User: The target is a PaaI family thioesterase from the Bacteroidota/Chlorobiota group.

Target sequence: MHNSIKILEQESEELSATLSRDVQYPPNCFQAMNGTFLQYESRSSLTASFPVSRETLNPMQKMQGGFIAAAFDNTFGPLSYLAARGLCVTLDLHTQFVRAIDVGDELTIVAKVASRGPNTMYLTGEARNKKGKLIAACSANILVVKP

Starting minibinder: MSKEEILRLLRRVLELAEKLAEEIDKELLAEATSEMSALVRAVAEYFGDDESEEQSEMYGYMGSGFGTDDEEEQKEAFRKAVVYVEKAIEELER

Predicted complex (target, then binder):
Amino acid sequence: MHNSIKILEQESEELSATLSRDVQYPPNCFQAMNGTFLQYESRSSLTASFPVSRETLNPMQKMQGGFIAAAFDNTFGPLSYLAARGLCVTLDLHTQFVRAIDVGDELTIVAKVASRGPNTMYLTGEARNKKGKLIAACSANILVVKP
Amino acid sequence: MSKEEILRLLRRVLELAEKLAEEIDKELLAEATSEMSALVRAVAEYFGDDESEEQSEMYGYMGSGFGTDDEEEQKEAFRKAVVYVEKAIEELER
């Protein structure tokens, strides 16, 4: 097991133990997209990958943009909760599509905490295919829920 | 983005938070989320990283109102948010 993923698991367990709410980990939506966590820099960046499956294809046999955006959100969510040490609400999700991605390929997302205030967070991310080509970029404004 | 535009957004958020503090309504929640998105962006553009205490508390209580499932907890969060939205407006108008 990659050492940074062990840290991710440890911090997720601590968060779940600290919150009065059940925080499922990994989330059902992440599992539904067959996501895999690849790398974690504590409270600062999270890398995940998502296979491009037939269920996500548009009529042109490319991964639909809405599913690419969902992959970003499925990576931003866990990062935001860990970085905030609490629950968060996503205010917006701005996705710029650059290149199509084919079935059988792997969408790898690197998400980062680009900026923080006491009760706000700004996340950015890039999605790349197996060859390292940029597929999409995304940003999100987040509010941190008061305990 | 201008100070006047931020005040307009703050006053709109105030109106929505006051209504939500009395009665939770899914259309008002959706509208408030949209206005908060615009407000957070405008504040970051105008003030950069200089978020005031009032802005920070407003963000936190609005976040609690959006992220809490219990209607009474939501109403309480929005009631508290109103206090800090009012203070943020007063501070900016000085």
């Amino acid at each position: 097991m990659h050492n940074s993923i062990k840290i991710l698991e440890q911090e997720s367990e601590e968060l779940s133990a600290t919150l009065s709410r059940d925080v499922q980990y990994p989330p059902n939506c992440f599992q539904a997209m067959n996501g895999t966590f690849l790398q974690y820099e504590s409270r600062s960046s999270l890398t995940a990958s998502f296979p491009v499956s037939r269920e996500t294809l548009n009529p042109m046999q490319k991964m639909q943009g809405g599913f690419i955006a969902a992959a970003f959100d499925n990576t931003f969510g866990p990062l935001s909760y860990l970085a905030a040490r609490g629950l968060c609400v996503t205010l917006d999700l701005h996705t710029q599509f650059v290149r199509a991605i084919d079935v059988g390929d792997e969408l790898t997302i690197v998400a980062k905490v680009a900026s923080r205030g006491p009760n706000t967070m700004y996340l950015t991310g890039e999605a790349r295919n197996k060859k390292g080509k940029l597929i999409a970029a995304c940003s999100a404004n987040i509010l941190v829920v008061k305990p | 983005m201008s100070k006047e535009e931020i005040l307009r957004l703050l006053r709109r958020v105030l109106e929505l938070a006051e209504k939500l503090a009395e009665e939770i309504d899914k259309e008002l929640l959706a509208e408030a989320t949209s206005e908060m998105s615009a407000l957070v962006r405008a504040v970051a553009e105008y003030f950069g990283d200089d978020e005031s205490e009032e802005q920070s508390e407003m963000y936190g209580y609005m976040g609690s109102g959006f992220g809490t499932d219990d209607e009474e907890e939501q109403k309480e969060a929005f009631r508290k948010a109103v206090v800090y939205v009012e203070k943020a407006i007063e501070e900016l108008e000085r």

Model: All structures and outcomes discussed here come from a structural model, so they are plausible predictions that remain unverified.

User: What does G to Y at binder position 60 do?

Model: The mutant comes out far behind the starting design in the prediction. G60, on helix 3, lies lightly against the target's N119, V144, V145 and K146. With tyrosine there, the model cannot place the binder reliably. Glycine has no side chain, so it probably allows a close approach that a large ring obstructs. The starting design stays the reference.

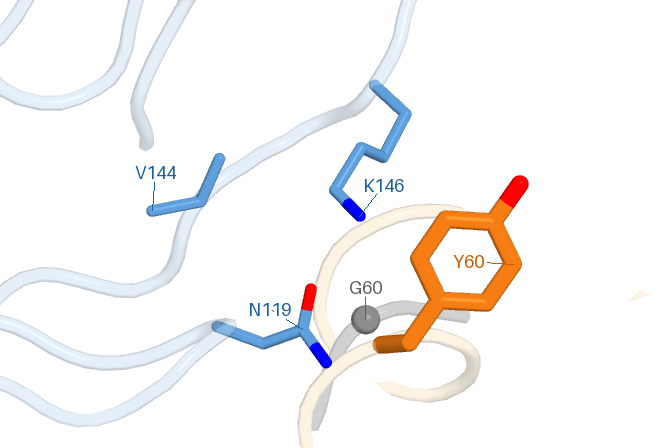
G to Y at position 60 near target N119, V144 and K146, with the old side chain gray, the new one orange and target residues blue. These views use one predicted model apiece and draw its polar contacts as dashes; the description keeps to bonds found in a majority of the models.

User: What about S to N at position 37, E to W at 57 and Y to W at 59?

Model: The modelled interaction gets much weaker, and no dependable binding arrangement emerges. In the reference, S37 on helix 2 touches target L91 and hydrogen bonds to D92. On helix 3, E57 forms a salt bridge with target K146, while Y59 rests against T120 and L143. Tryptophan cannot supply that salt bridge, but any of the three mutations could be responsible.

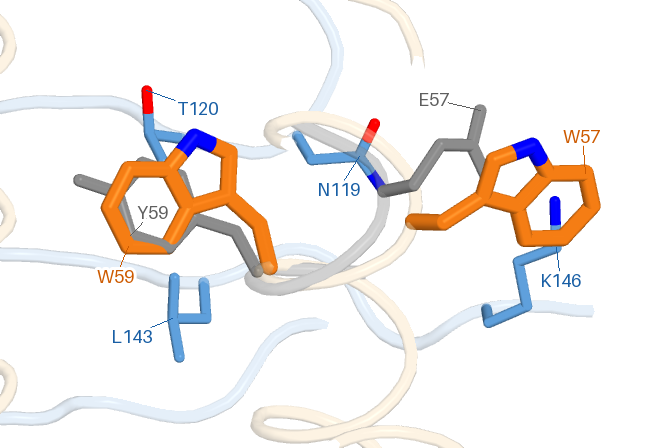
Y to W at position 59 and E to W at 57, with target N119, T120, L143 and K146.

User: And F to L at position 66?

Model: This mutant comes out ahead in the prediction and becomes the reference. F66, on helix 3, lies against the target's hydrophobic V89, L91 and L143. Leucine keeps only the V89 contact, and the binder's S56 loses a hydrogen bond to target N119. Those losses don't explain the gain, though a smaller hydrophobic side chain may let the helix settle more comfortably.

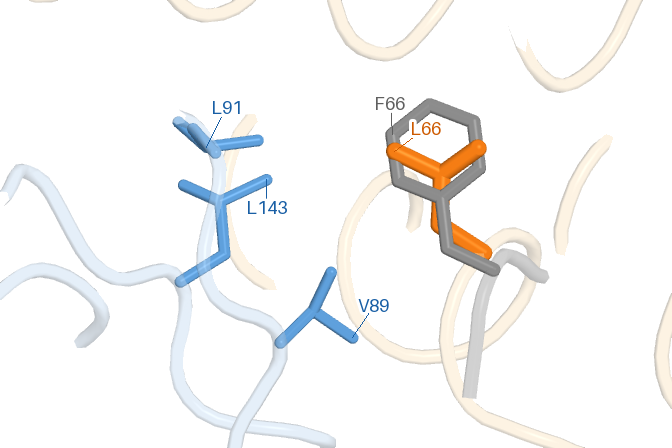
F to L at position 66, with target V89, L91 and L143.

User: With L66 in place, how does M to V at position 36 fare?

Model: It falls behind in the prediction, so M36 stays. The methionine, on helix 2, leans on target L91. Valine touches both L91 and L143, but the neighbouring binder residue S37 stops nestling against D92. A flexible methionine may suit this spot better than a short, branched valine, which is also less favorable in helices.

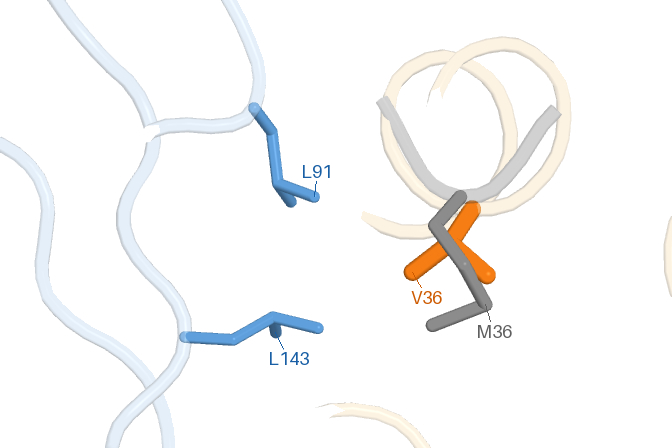
M to V at position 36, with target L91 and L143.

User: Next is M to L at position 62.

Model: The modelled interaction gets weaker, and the reference keeps M62. Either side chain at this helix 3 position only grazes target L143, so the contacts don't account for the difference.

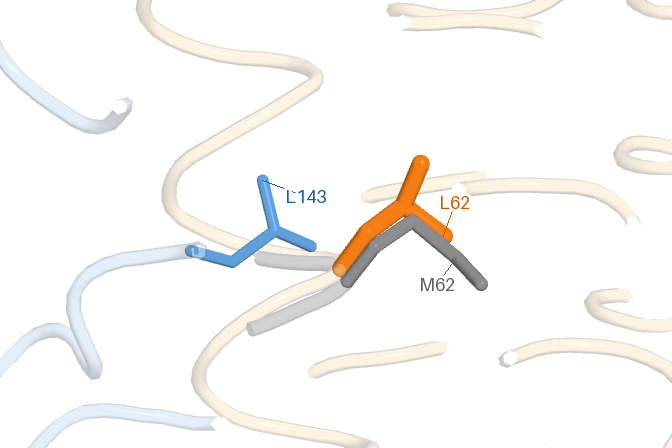
M to L at position 62, with target L143.

User: Suppose we combine V to A at position 40, S to Y at 64 and L to I at 66?

Model: That mutant lands far behind in the prediction, with its position on the target uncertain. In the reference, V40 on helix 2 brushes target L91, N141 and L143, S64 on helix 3 hydrogen bonds to the K146 backbone, and L66 contacts V89. The mutations shrink one hydrophobic side chain, reshape another and swap a small polar group for a ring, and their effects cannot be separated.

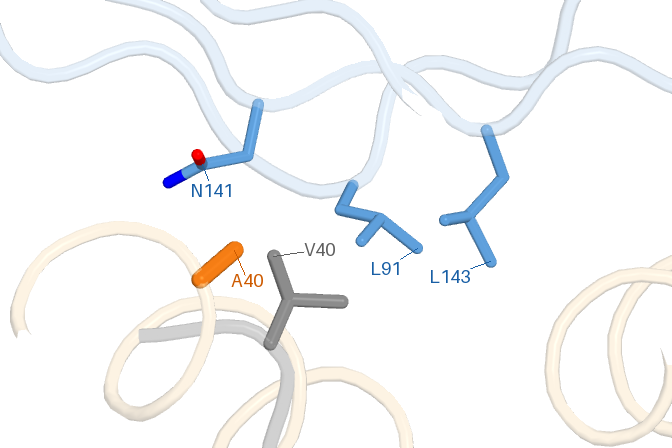
V to A at position 40, with target L91, N141 and L143.

User: What happens with S to W at position 37, E to Y at 57 and Y to Q at 61?

Model: The modelled interaction becomes far weaker, and the binder finds no convincing placement. The mutations remove the serine that hydrogen bonds to target D92, the glutamate that pairs with K146, and the helix 3 tyrosine that lies against that same lysine. Tryptophan may also crowd L91 and D92, but no single cause is isolated.

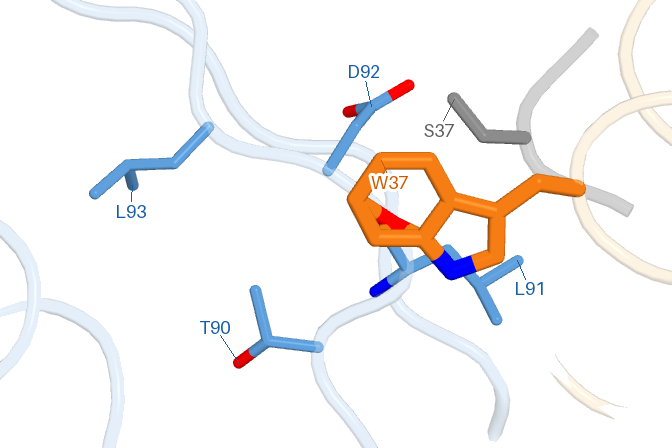
S to W at position 37, with target T90, L91, D92 and L93.

User: How about R to Q at position 41, E to W at 51 and S to W at 64?

Model: The prediction puts this mutant behind the reference. R41, on helix 2, skims target D92 and H94, whereas Q41 skims N141. The loop residue E51 lightly touches P118 and T120, while W51 makes no lasting contact. W64 gives up serine's hydrogen bond to the K146 backbone and rests on V145.

Elsewhere, binder S56 regains its hydrogen bond to N119, and G60 forms one with K146, backbone to backbone. These gains apparently fail to offset the changes, which include losing a positive charge near the acidic D92.

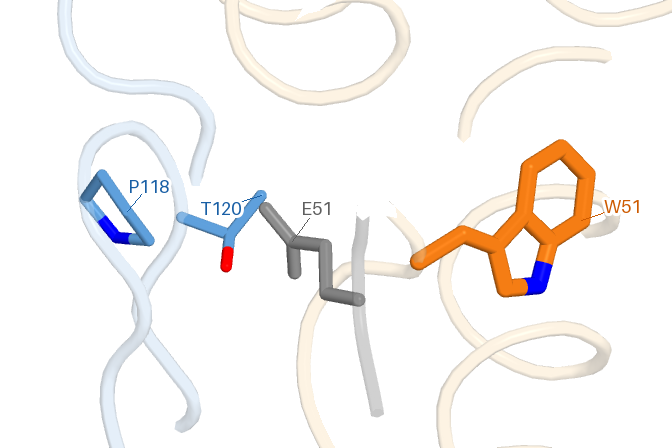
E to W at position 51, with target P118 and T120.

User: And S to H at position 37, G to H at 60 and G to W at 63?

Model: Here the modelled interaction weakens sharply, leaving no trustworthy picture of the complex. Besides replacing D92's serine partner, the mutant puts rings in place of two helix 3 glycines. In the reference, G60 sits by target N119, V144 and K146, and G63 by V89, L143, V144 and V145. Crowding is a reasonable guess, consistent with tyrosine at 60, although the blame cannot be assigned.

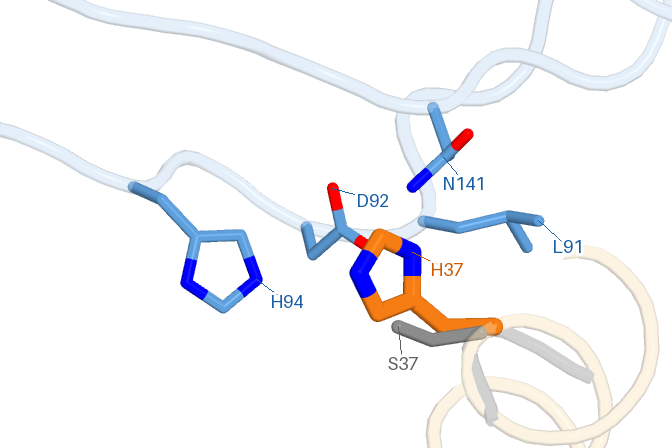
S to H at position 37, laid onto the earlier design's pose, with target L91, D92, H94 and N141.

User: What does Y to F at position 59 do?

Model: It comes out about level in the prediction, and the reference is unchanged. Phenylalanine lies against target T120 and L143 just as tyrosine does. This suggests that the ring provides the useful contact and the hydroxyl is dispensable.

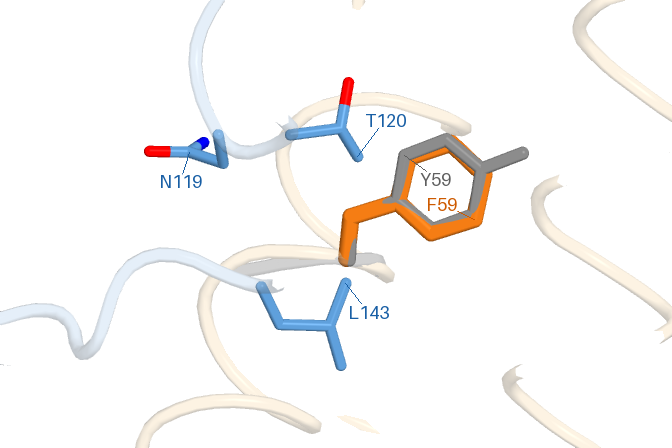
Y to F at position 59, with target N119, T120 and L143.

User: What about Y to R at position 61?

Model: This mutant trails far behind in the prediction, and the model no longer settles on a clear docking. Y61 lies against target K146, where an aromatic ring can shelter the lysine's hydrocarbon chain. Arginine removes that ring and brings a positive charge toward another, which plausibly explains the drop.

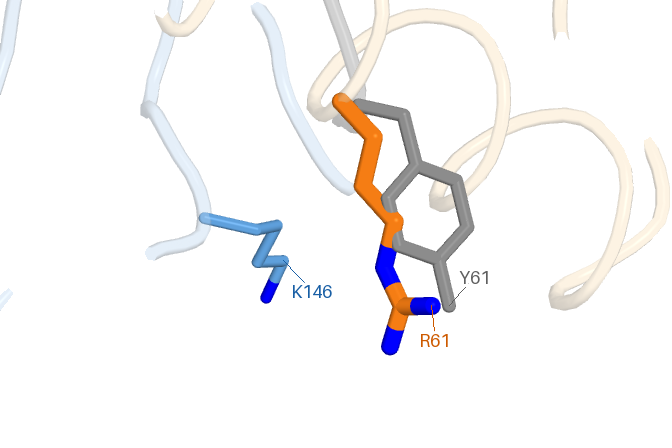
Y to R at position 61, with target K146.

User: Now take V to I at position 40, E to S at 51 and L to V at 66.

Model: The modelled interaction is much weaker, with no reliable fit to the target. In the reference, V40 has only glancing contact with target L91, N141 and L143, as E51 does with P118 and T120, while L66 rests on V89. Both mutants with a beta-branched residue at 66 fare badly, but both also alter position 40, so the cause stays open.

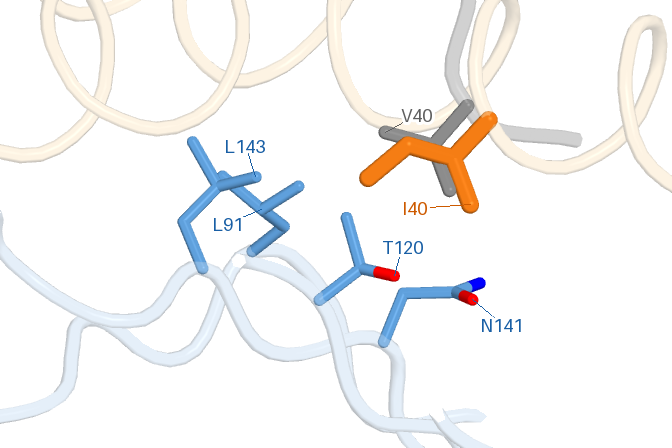
V to I at position 40, with target L91, T120, N141 and L143.

User: And T to V at position 33?

Model: The modelled interaction is essentially unchanged, and T33 stays. Threonine and valine have similar shapes, and both meet target L91 from helix 2. Shape seems to matter more here than the hydroxyl.

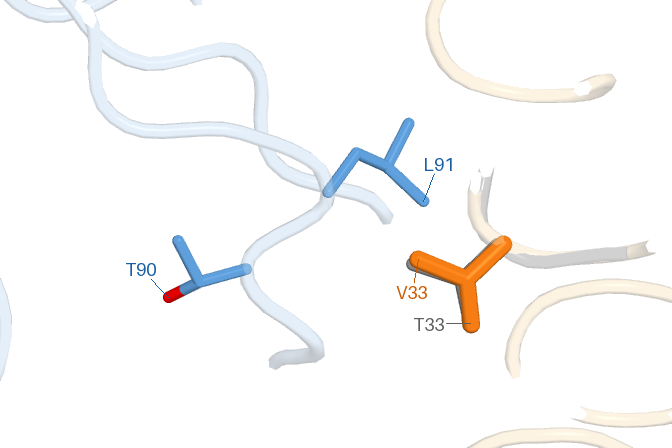
T to V at position 33, with target T90 and L91.

User: What comes of A to L at position 32, A to R at 44 and Y to F at 59?

Model: The mutant comes out ahead in the prediction, and all three mutations pass into the new reference. Position 32, on helix 2, has no persistent target contact before or after. Further along that helix, A44 also has none, but R44 reaches target Y122 and hydrogen bonds to N141. F59 keeps the contacts with T120 and L143. Binder V40 now presses against T120, while S37 eases off L91.

Arginine's length and polar tip suit an aromatic residue and an amide beyond alanine's reach. Since F59 alone makes little difference, R44 is a likely contributor, but it is never tried apart from L32 and F59.

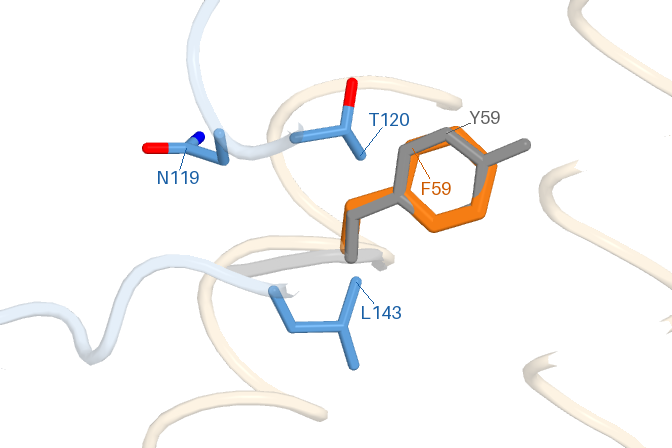
Y to F at position 59, with target N119, T120 and L143.

User: From that reference, what does E to Y at position 51 do?

Model: The prediction has the two roughly tied, so E51 stays. Glutamate only brushes target G117, P118 and T120. Tyrosine lies firmly against them and hydrogen bonds to T120 and to the backbone of N119 and T120. Binder D49 also gains contact with S115, hydrogen bonding to it and to the R116 backbone. However, binder S56 loses its backbone hydrogen bond to N119, and L66 leaves V89, so gains and losses may cancel.

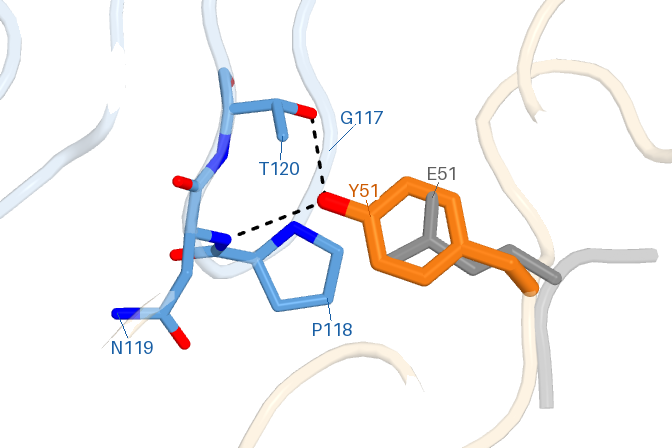
E to Y at position 51, with target G117, P118, N119 and T120.

User: And M to V at position 36 on this reference?

Model: Again the modelled interaction gets weaker, and M36 is kept. Valine once more adds target L143 to methionine's contact with L91. This time nothing is lost elsewhere, so the earlier change at S37 cannot be the whole explanation. Side-chain shape or helix preference could account for both results.

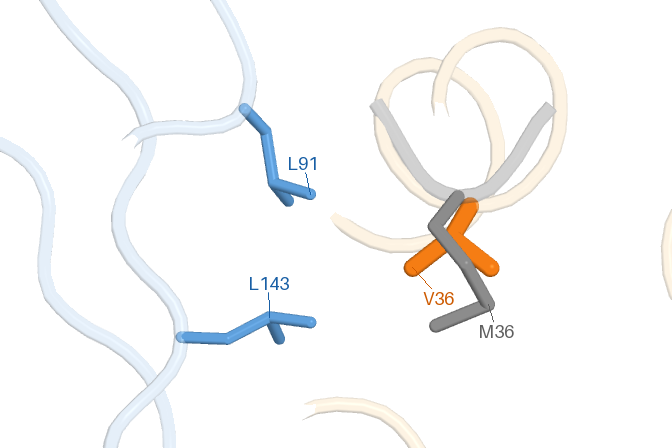
M to V at position 36, with target L91 and L143.

User: Which design is best overall, and what does this target want?

Model: The best carries A to L at position 32, A to R at 44, Y to F at 59 and F to L at 66. It comes out far ahead of the start in the prediction, with a confidently modelled interface.

Final sequence: MSKEEILRLLRRVLELAEKLAEEIDKELLAELTSEMSALVRAVREYFGDDESEEQSEMFGYMGSGLGTDDEEEQKEAFRKAVVYVEKAIEELER

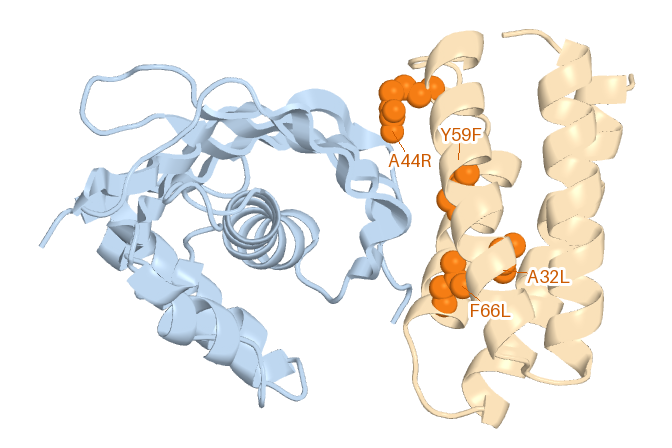
The whole final complex, with the target pale blue, the binder pale orange and side chains that differ from the start as orange spheres.

The predictions favor two helices covering the target's hydrophobic strand residues, with polar partners around them. On helix 2, target L91 takes threonine or valine at binder position 33, methionine at 36 and V40. S37 hydrogen bonds to target D92, R41 forms a salt bridge with it, and R44 reaches Y122 and N141.

On helix 3, the predictions favor tyrosine or phenylalanine at 59 against target T120 and L143, and leucine over phenylalanine at 66 against V89. Binder S56 meets the target's P118 and N119 loop, while target K146 is held by the acidic E57, the aromatic Y61 and a hydrogen bond from S64.

They disfavor bulk at binder position 60, arginine at 61, valine at 36 and leucine at 62. Enlarging S37 or G63, or replacing E57, also looks risky, though that evidence comes only from combined mutations. Extra contacts alone do not ensure a stronger predicted interaction.